Sequence edits to a minibinder against a Staphylococcus response regulator

The target was a two-component response regulator from Staphylococcus.

Target sequence: MQQNQPFNMTVTITKIQALLRRTYDFTTQVNNLTVDDCELLLDAAKLKFNEETIDLTHTELQIMHSLFQNKGKFVSRNALIEKCWESEHFIDDNTLAVNITRLRKKLQKLGLTDFIETKKNVGYRVGDV

Starting binder: PSRFDRQIEQLKILLFLLPEVFGLRRALAAAREARRDVVENSAESPERRRTVELFDRYIAYVERRIARQ

Folding the sequences together gives this model.
Amino acid sequence: MQQNQPFNMTVTITKIQALLRRTYDFTTQVNNLTVDDCELLLDAAKLKFNEETIDLTHTELQIMHSLFQNKGKFVSRNALIEKCWESEHFIDDNTLAVNITRLRKKLQKLGLTDFIETKKNVGYRVGDV
Amino acid sequence: PSRFDRQIEQLKILLFLLPEVFGLRRALAAAREARRDVVENSAESPERRRTVELFDRYIAYVERRIARQ
């Protein structure tokens, strides 16, 4: 039987935030990742470099997380697309390219040019080996 | 973007964090509980429908991840 209360997304968000905070207080912090002094702040969904931060969308966070976890190695387009949990109709090659372009612009605002390397028919990489 | 669209984006980020904090199985349990809470405690609306659909896509994704382990 459905309840008569109006749906309130804030309630849903607050409950999930409380779950995450309780775990932080009890166990290991969510691991942030660093490549060439650029820090990916997973909890905040932000990039940080030289005391400046910039916000990431959910898709941008997932892409950067995959690249940072594989620092120094190329990550294929298919691997990046599979990591994103939206339906395959939401993330494809064109959508990935748009998000990479947006990420490059955000990185440039932090002073990081050429931070994401693209190699045609191979994939994307952060961090030189 | 509307207030609800921003909240959807916020929820997506929180759902991304669940497996990182809890692992896949506990993330799945948490998502299922949150979905049930929405369905049982709130009236139908377009926003509720979109939110339940998001939980359904996320749950399917986590189930696939678990199956691949």

All structures were generated by modelling, and their binding effects were predicted rather than measured.

Step 1. I13V+L18E was predicted to bind more weakly than the baseline, here the starting binder. In the binder's first helix, the shorter V13 kept target A45 but lost H58, while E18 put a charge against the hydrophobic target L20. Either edit could have been responsible, and neither was kept.

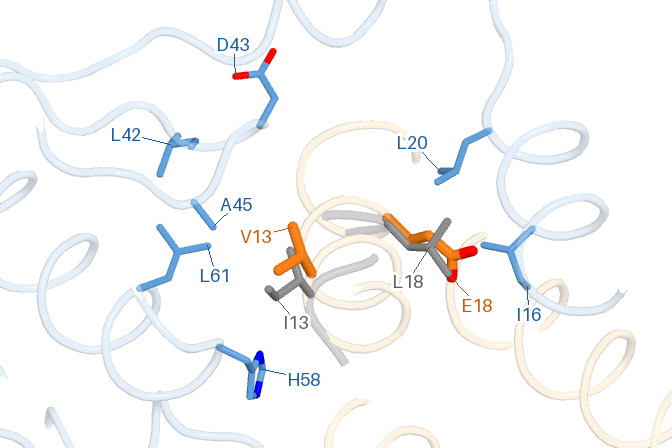
I13V+L18E near target L20, A45 and H58, with old side chains gray, new ones orange and target residues blue. Dashes in these pictures mark polar contacts in a single prediction; the description keeps to bonds found in a majority of the models.

Step 2. L17F+A43Q+Y61R boosted predicted binding and became the baseline. Binder position 17 moved from target L20, L42 and D43 to F26, V30 and H65. In the binder's loop, Q43 kept a backbone hydrogen bond with target Q5 and traded one with Q3 for a bond to the N4 backbone. In its third helix, position 61 left target W85, and the arginine hydrogen-bonded to the I81 and E82 backbones and lay against F90. The individual contributions were not separated.

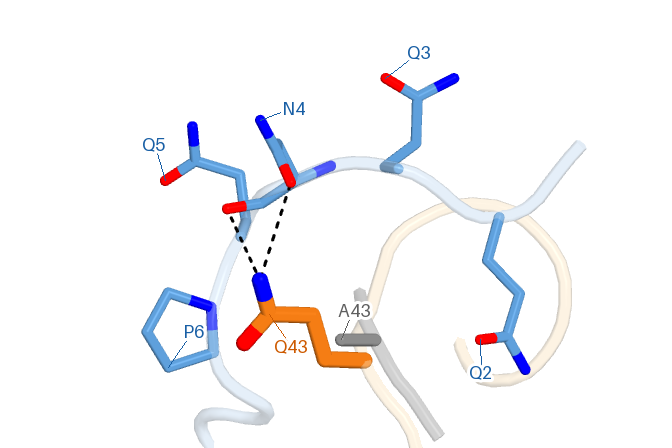
A43Q with target Q3, N4 and Q5.

Step 3. The N41H+R57W variant was predicted to bind much less tightly than the baseline and was discarded. Binder position 41 only grazed the target in either form. R57 had hydrogen-bonded to target H89 and the E88 backbone, whereas W57 only rested against W85, H89 and F90. Aromatic packing probably could not replace those polar contacts.

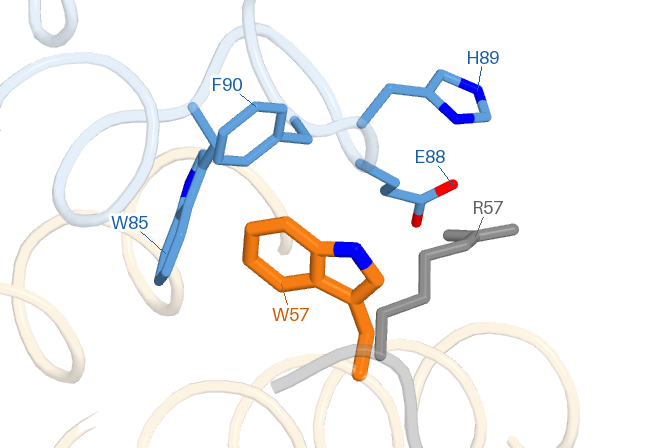
R57W with target W85, E88, H89 and F90.

Step 4. E9D+L18I was roughly neutral for predicted binding, and the baseline stood. Binder D9 made closer contact with target H58 than E9 had, and I18 kept target L20 while adding F26. Binder L14 also gained target F26 but lost I13 and L20, so these conservative edits appeared merely to redistribute packing.

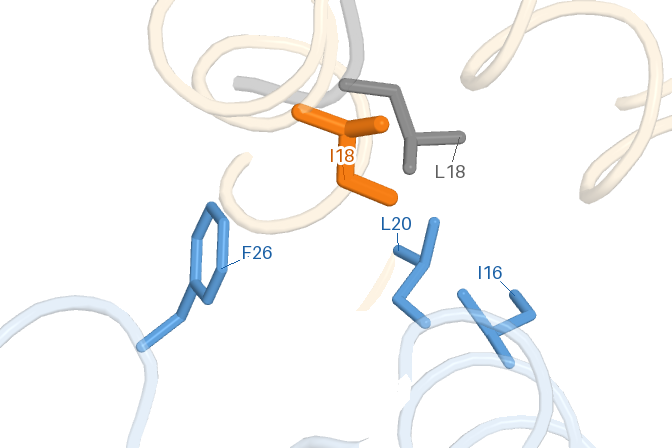
L18I with target I16, L20 and F26.

Step 5. Judged against the baseline, the modelled hold of F17L+R65Q was looser, and the pair was dropped. Binder position 17 returned from target F26, V30 and H65 to its original partners, L20, L42 and D43. In the third helix, the uncharged Q65 lost the salt bridge to target E82 and found no steady replacement. Both losses were plausible causes.

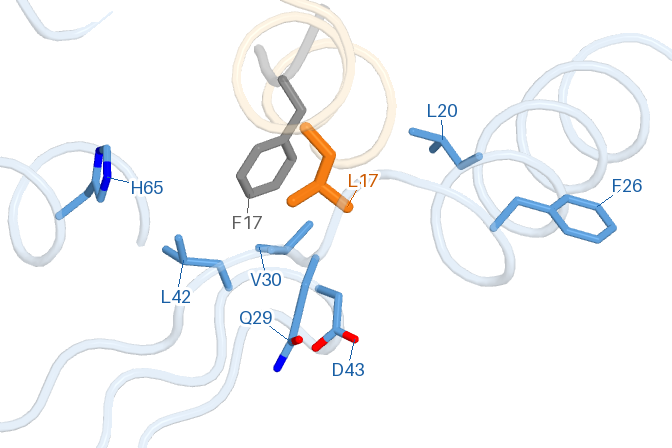
F17L with target L20, F26, V30, L42, D43 and H65.

Step 6. R57S+Y58K was predicted to bind far more weakly than the baseline and was not retained. Binder S57 was too short to keep the hydrogen bonds to target E88 and H89. Binder Y58 had packed against target W85, but K58 made no lasting contact. The third helix thus lost polar and aromatic contacts with the same target loop.

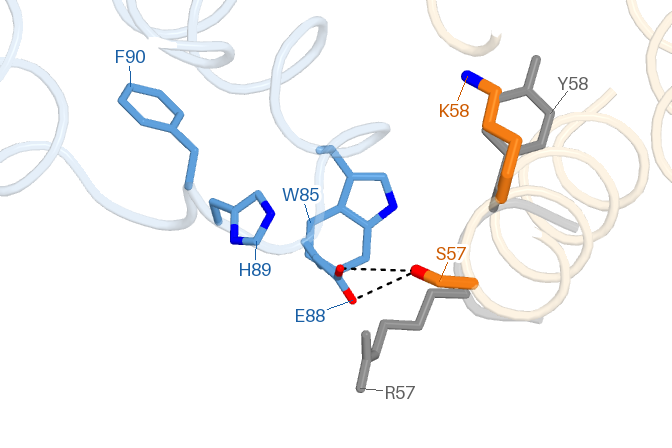
R57S+Y58K with target W85, E88, H89 and F90.

Step 7. F17V+E40K+R61V sharply reduced predicted binding and was set aside. Binder V17 touched target L20 and D43 in place of the phenylalanine's partners. V61 packed against target W85 but could not donate arginine's hydrogen bonds to I81 and E82. Binder position 40 remained peripheral, so the other two edits were the likelier causes.

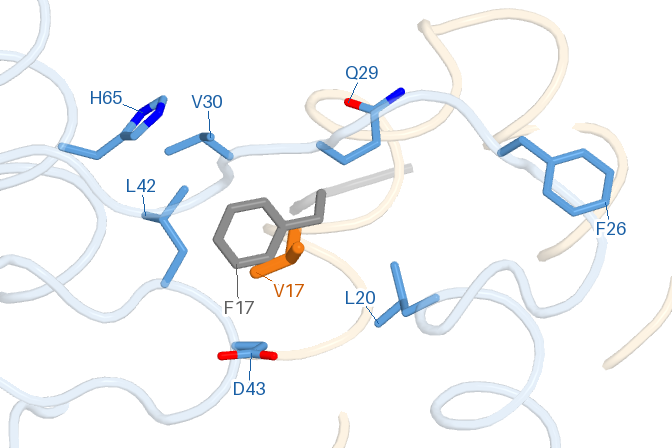
F17V with target L20, F26, V30, D43 and H65.

Step 8. The V38I+R50S+R61E variant bound much less tightly in the prediction, leaving the baseline unchanged. In the binder's second helix, position 38 still met target F7. S50 lost the salt bridge to target E88, and E61 kept F90 but lost the bonds to I81 and E82. Removing two positive charges and adding a negative one probably suited this acidic surface poorly.

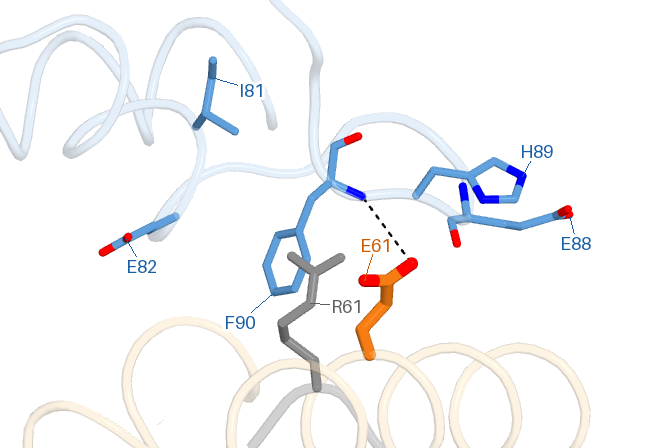
R61E with target I81, E82, E88 and F90.

Step 9. I8P+F22V+Q43K hurt predicted binding and was not carried forward. Binder P8 kept target M9 but lost E88, and proline may also have strained the first helix. V22 retained only target T23, where F22 had also covered L19 and L20. Binder K43 lost the hydrogen bond to target N4. Each edit removed a contact, so none could be singled out.

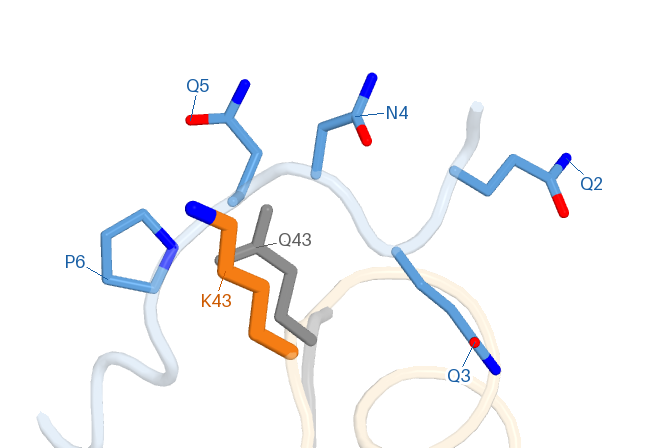
Q43K with target Q3, N4 and Q5.

Step 10. The predicted hold of E44V+T51N was far looser than the baseline's, and it was discarded. Binder loop position 44 had no steady contact before or after. N51 kept target F7 and M9 and added a hydrogen bond to T12, although binder F55 lost target I16 and R65 lost its salt bridge. An amide may have fitted poorly in this nonpolar patch, but the contacts did not fully explain so large a drop.

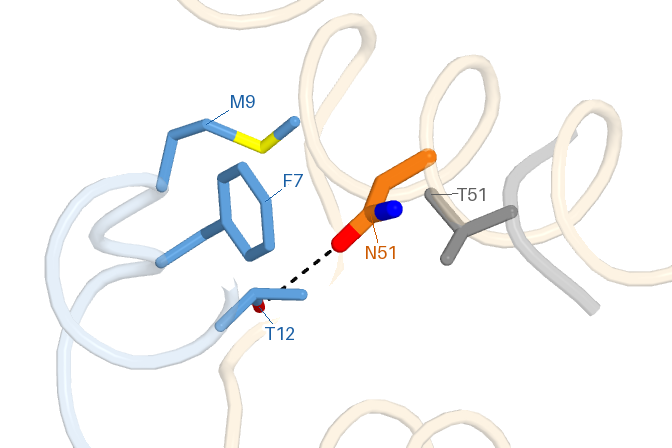
T51N with target F7, M9 and T12.

Step 11. K12Q+T51V was predicted to bind more tightly and became the baseline. Binder K12 had hydrogen-bonded to the target S87 backbone, whereas Q12 bonded to the E88 backbone and, through its own backbone, to W85. Binder V51 kept target F7 and M9, with a methyl group replacing threonine's hydroxyl. Better loop bonding, a closer hydrophobic match or both could have accounted for the gain.

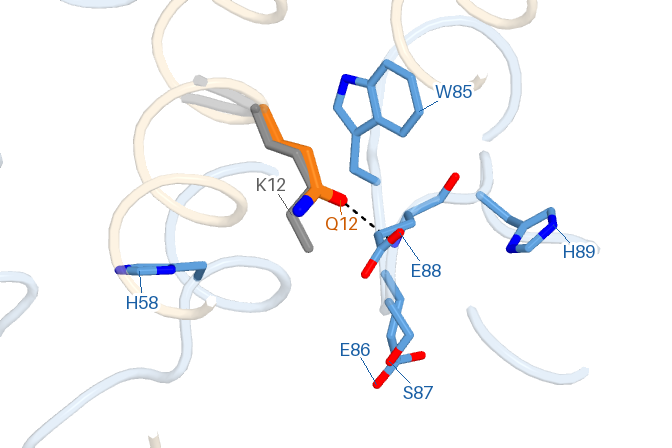
K12Q with target W85, S87 and E88.

Step 12. E20A+R50E greatly reduced predicted binding and was dropped. In the baseline, binder E20 formed a salt bridge with target K83, and binder R50 one with target E88. Alanine could not form the first, and glutamate would be expected to repel E88. The variant could not be placed reliably on the target, so this explanation remained tentative.

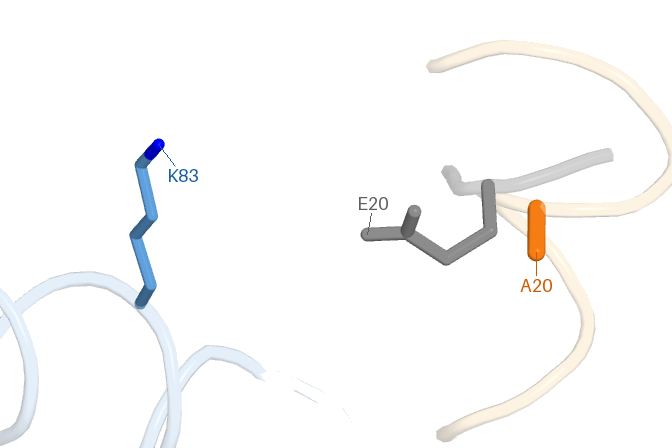
E20A with target K83.

Step 13. The L15F+Y58E variant was predicted to bind far less tightly than the baseline and was not kept. Binder L15 had only brushed target I16 and W85, while Y58 had packed against W85. The modelled arrangement was again too uncertain to assign new contacts. As in step 6, a charged residue replaced the tyrosine, suggesting that its ring mattered, although crowding by F15 was also possible.

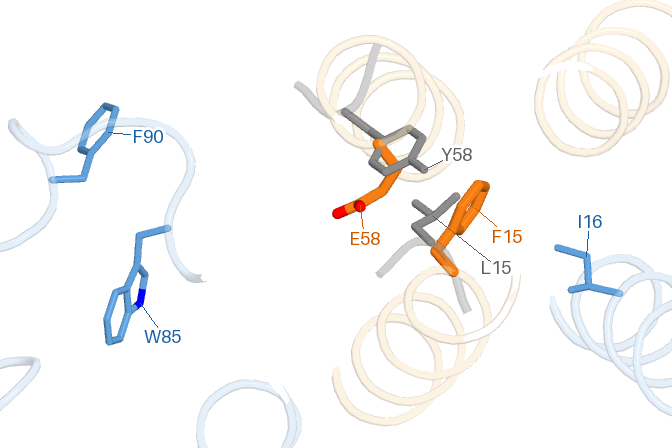
L15F+Y58E with target I16, W85 and F90.

Step 14. I13L+P19G helped predicted binding and became the baseline. Binder L13 kept target H58 and Q62 and also reached L61, plausibly because leucine branches farther from the backbone. Position 19 had no steady contact in either form, but binder E20 gained packing against target H65 and K83. Removing the proline may have let the first helix settle, though neither edit was tested alone.

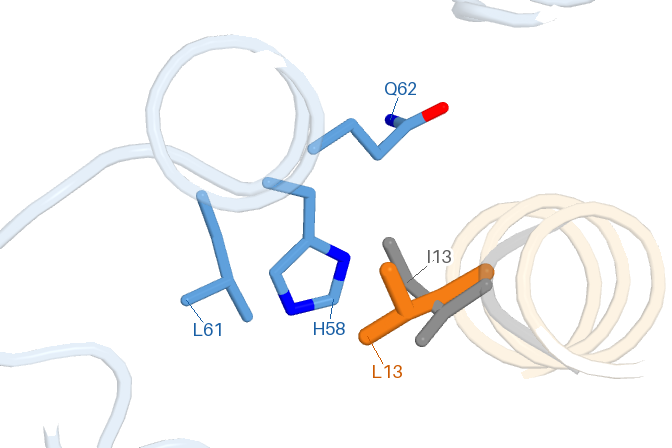
I13L with target H58, L61 and Q62.

Step 15. Against the baseline, S42N+R65Y had a much looser predicted hold and was set aside. Binder position 42 stayed against target F7. Y65 still touched target E82 but lacked the salt bridge, which was the clearest loss, although the asparagine could also have disturbed the binder's loop.

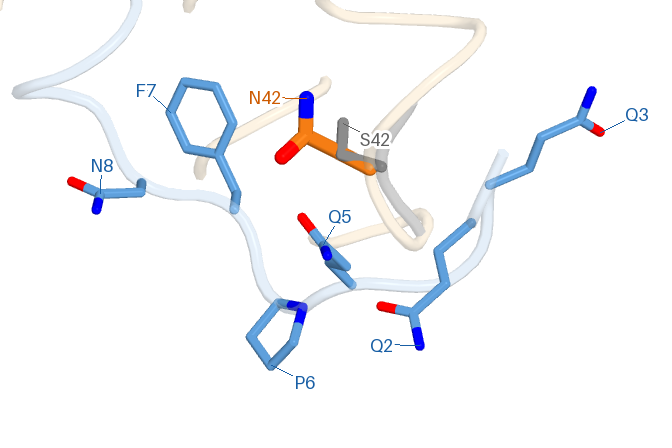
S42N with target Q5, P6 and F7.

Step 16. V51W+R65K was predicted to bind far more weakly, so the baseline stood. Binder W51 added target T12 and I13 to F7 and M9, but binder F4 lost target F7, and I8 and L11 lost M9. The bulky ring appeared to displace the first helix. Binder K65, although still positive, did not keep the salt bridge to target E82.

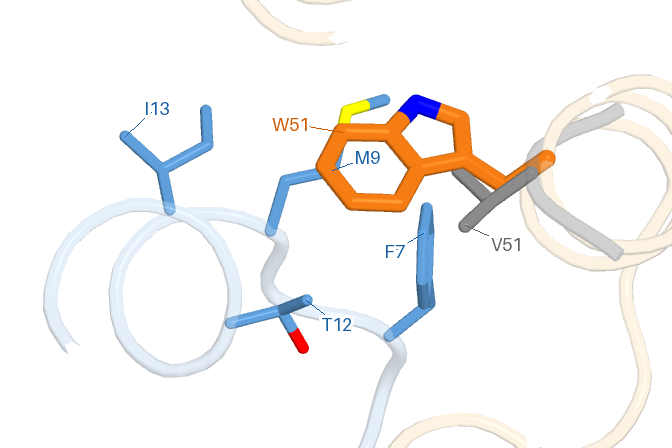
V51W with target F7, M9, T12 and I13.

Step 17. Q12Y+E40A reduced predicted binding and was not adopted. Binder Y12 kept target W85 but hydrogen-bonded to the S87 backbone instead of E88, as lysine had. Binder L54 lost target E88, and R57 lost W85. Position 40 stayed marginal, which pointed to position 12 as the likelier cause.

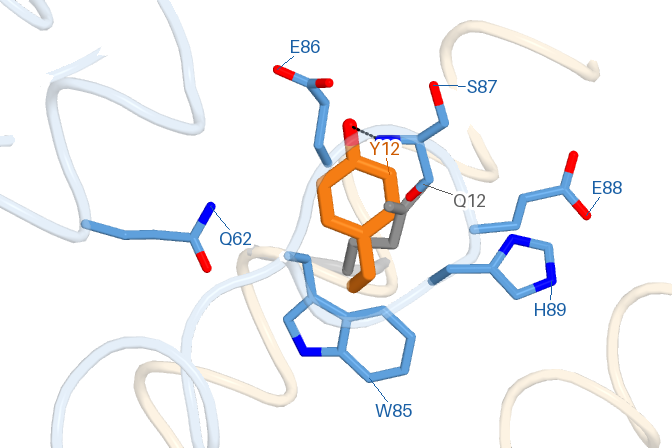
Q12Y with target W85, S87 and E88.

The best design came from step 14 and carried K12Q+I13L+L17F+P19G+A43Q+T51V+Y61R. It was predicted to bind far better than the starting binder, with a confidently modelled interface.

Final binder: PSRFDRQIEQLQLLLFFLGEVFGLRRALAAAREARRDVVENSQESPERRRVVELFDRYIARVERRIARQ

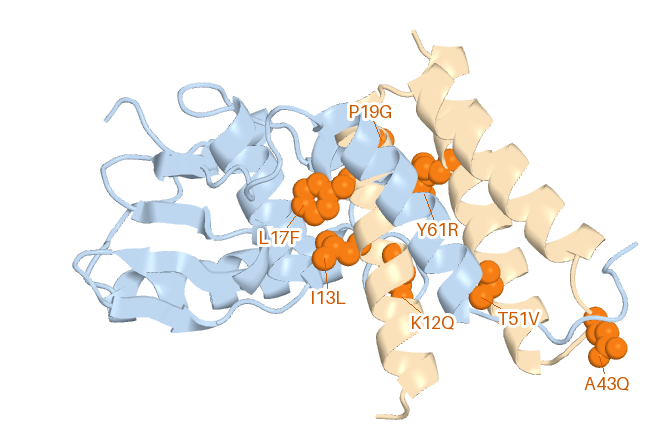
The final complex, with the target pale blue, the binder pale orange and side chains that differ from the start as orange spheres.

Because edits were tested in groups, preferences at single positions were inferred. The predictions favored a small nonpolar residue, valine, at binder position 51, packing with F4, I8 and V38 around target F7 and M9. Along the first helix they favored L13 against target H58, L61 and Q62, F17 against target L42 and H65, and hydrophobic residues at 18 and 22 near target L19, L20 and T23.

Around the target's acidic stretch from E82 to F90, they favored binder arginines at 50, 57, 61 and 65, an aromatic Y58 against target W85, and Q12 bonding to the loop backbone. Binder E20 paired with target K83, and Q43 with the target's N-terminal backbone. The predictions disfavored replacing those arginines, even with lysine at 65, placing a charge at 58, adding bulk or an amide at 51, and having proline at 8 or 19.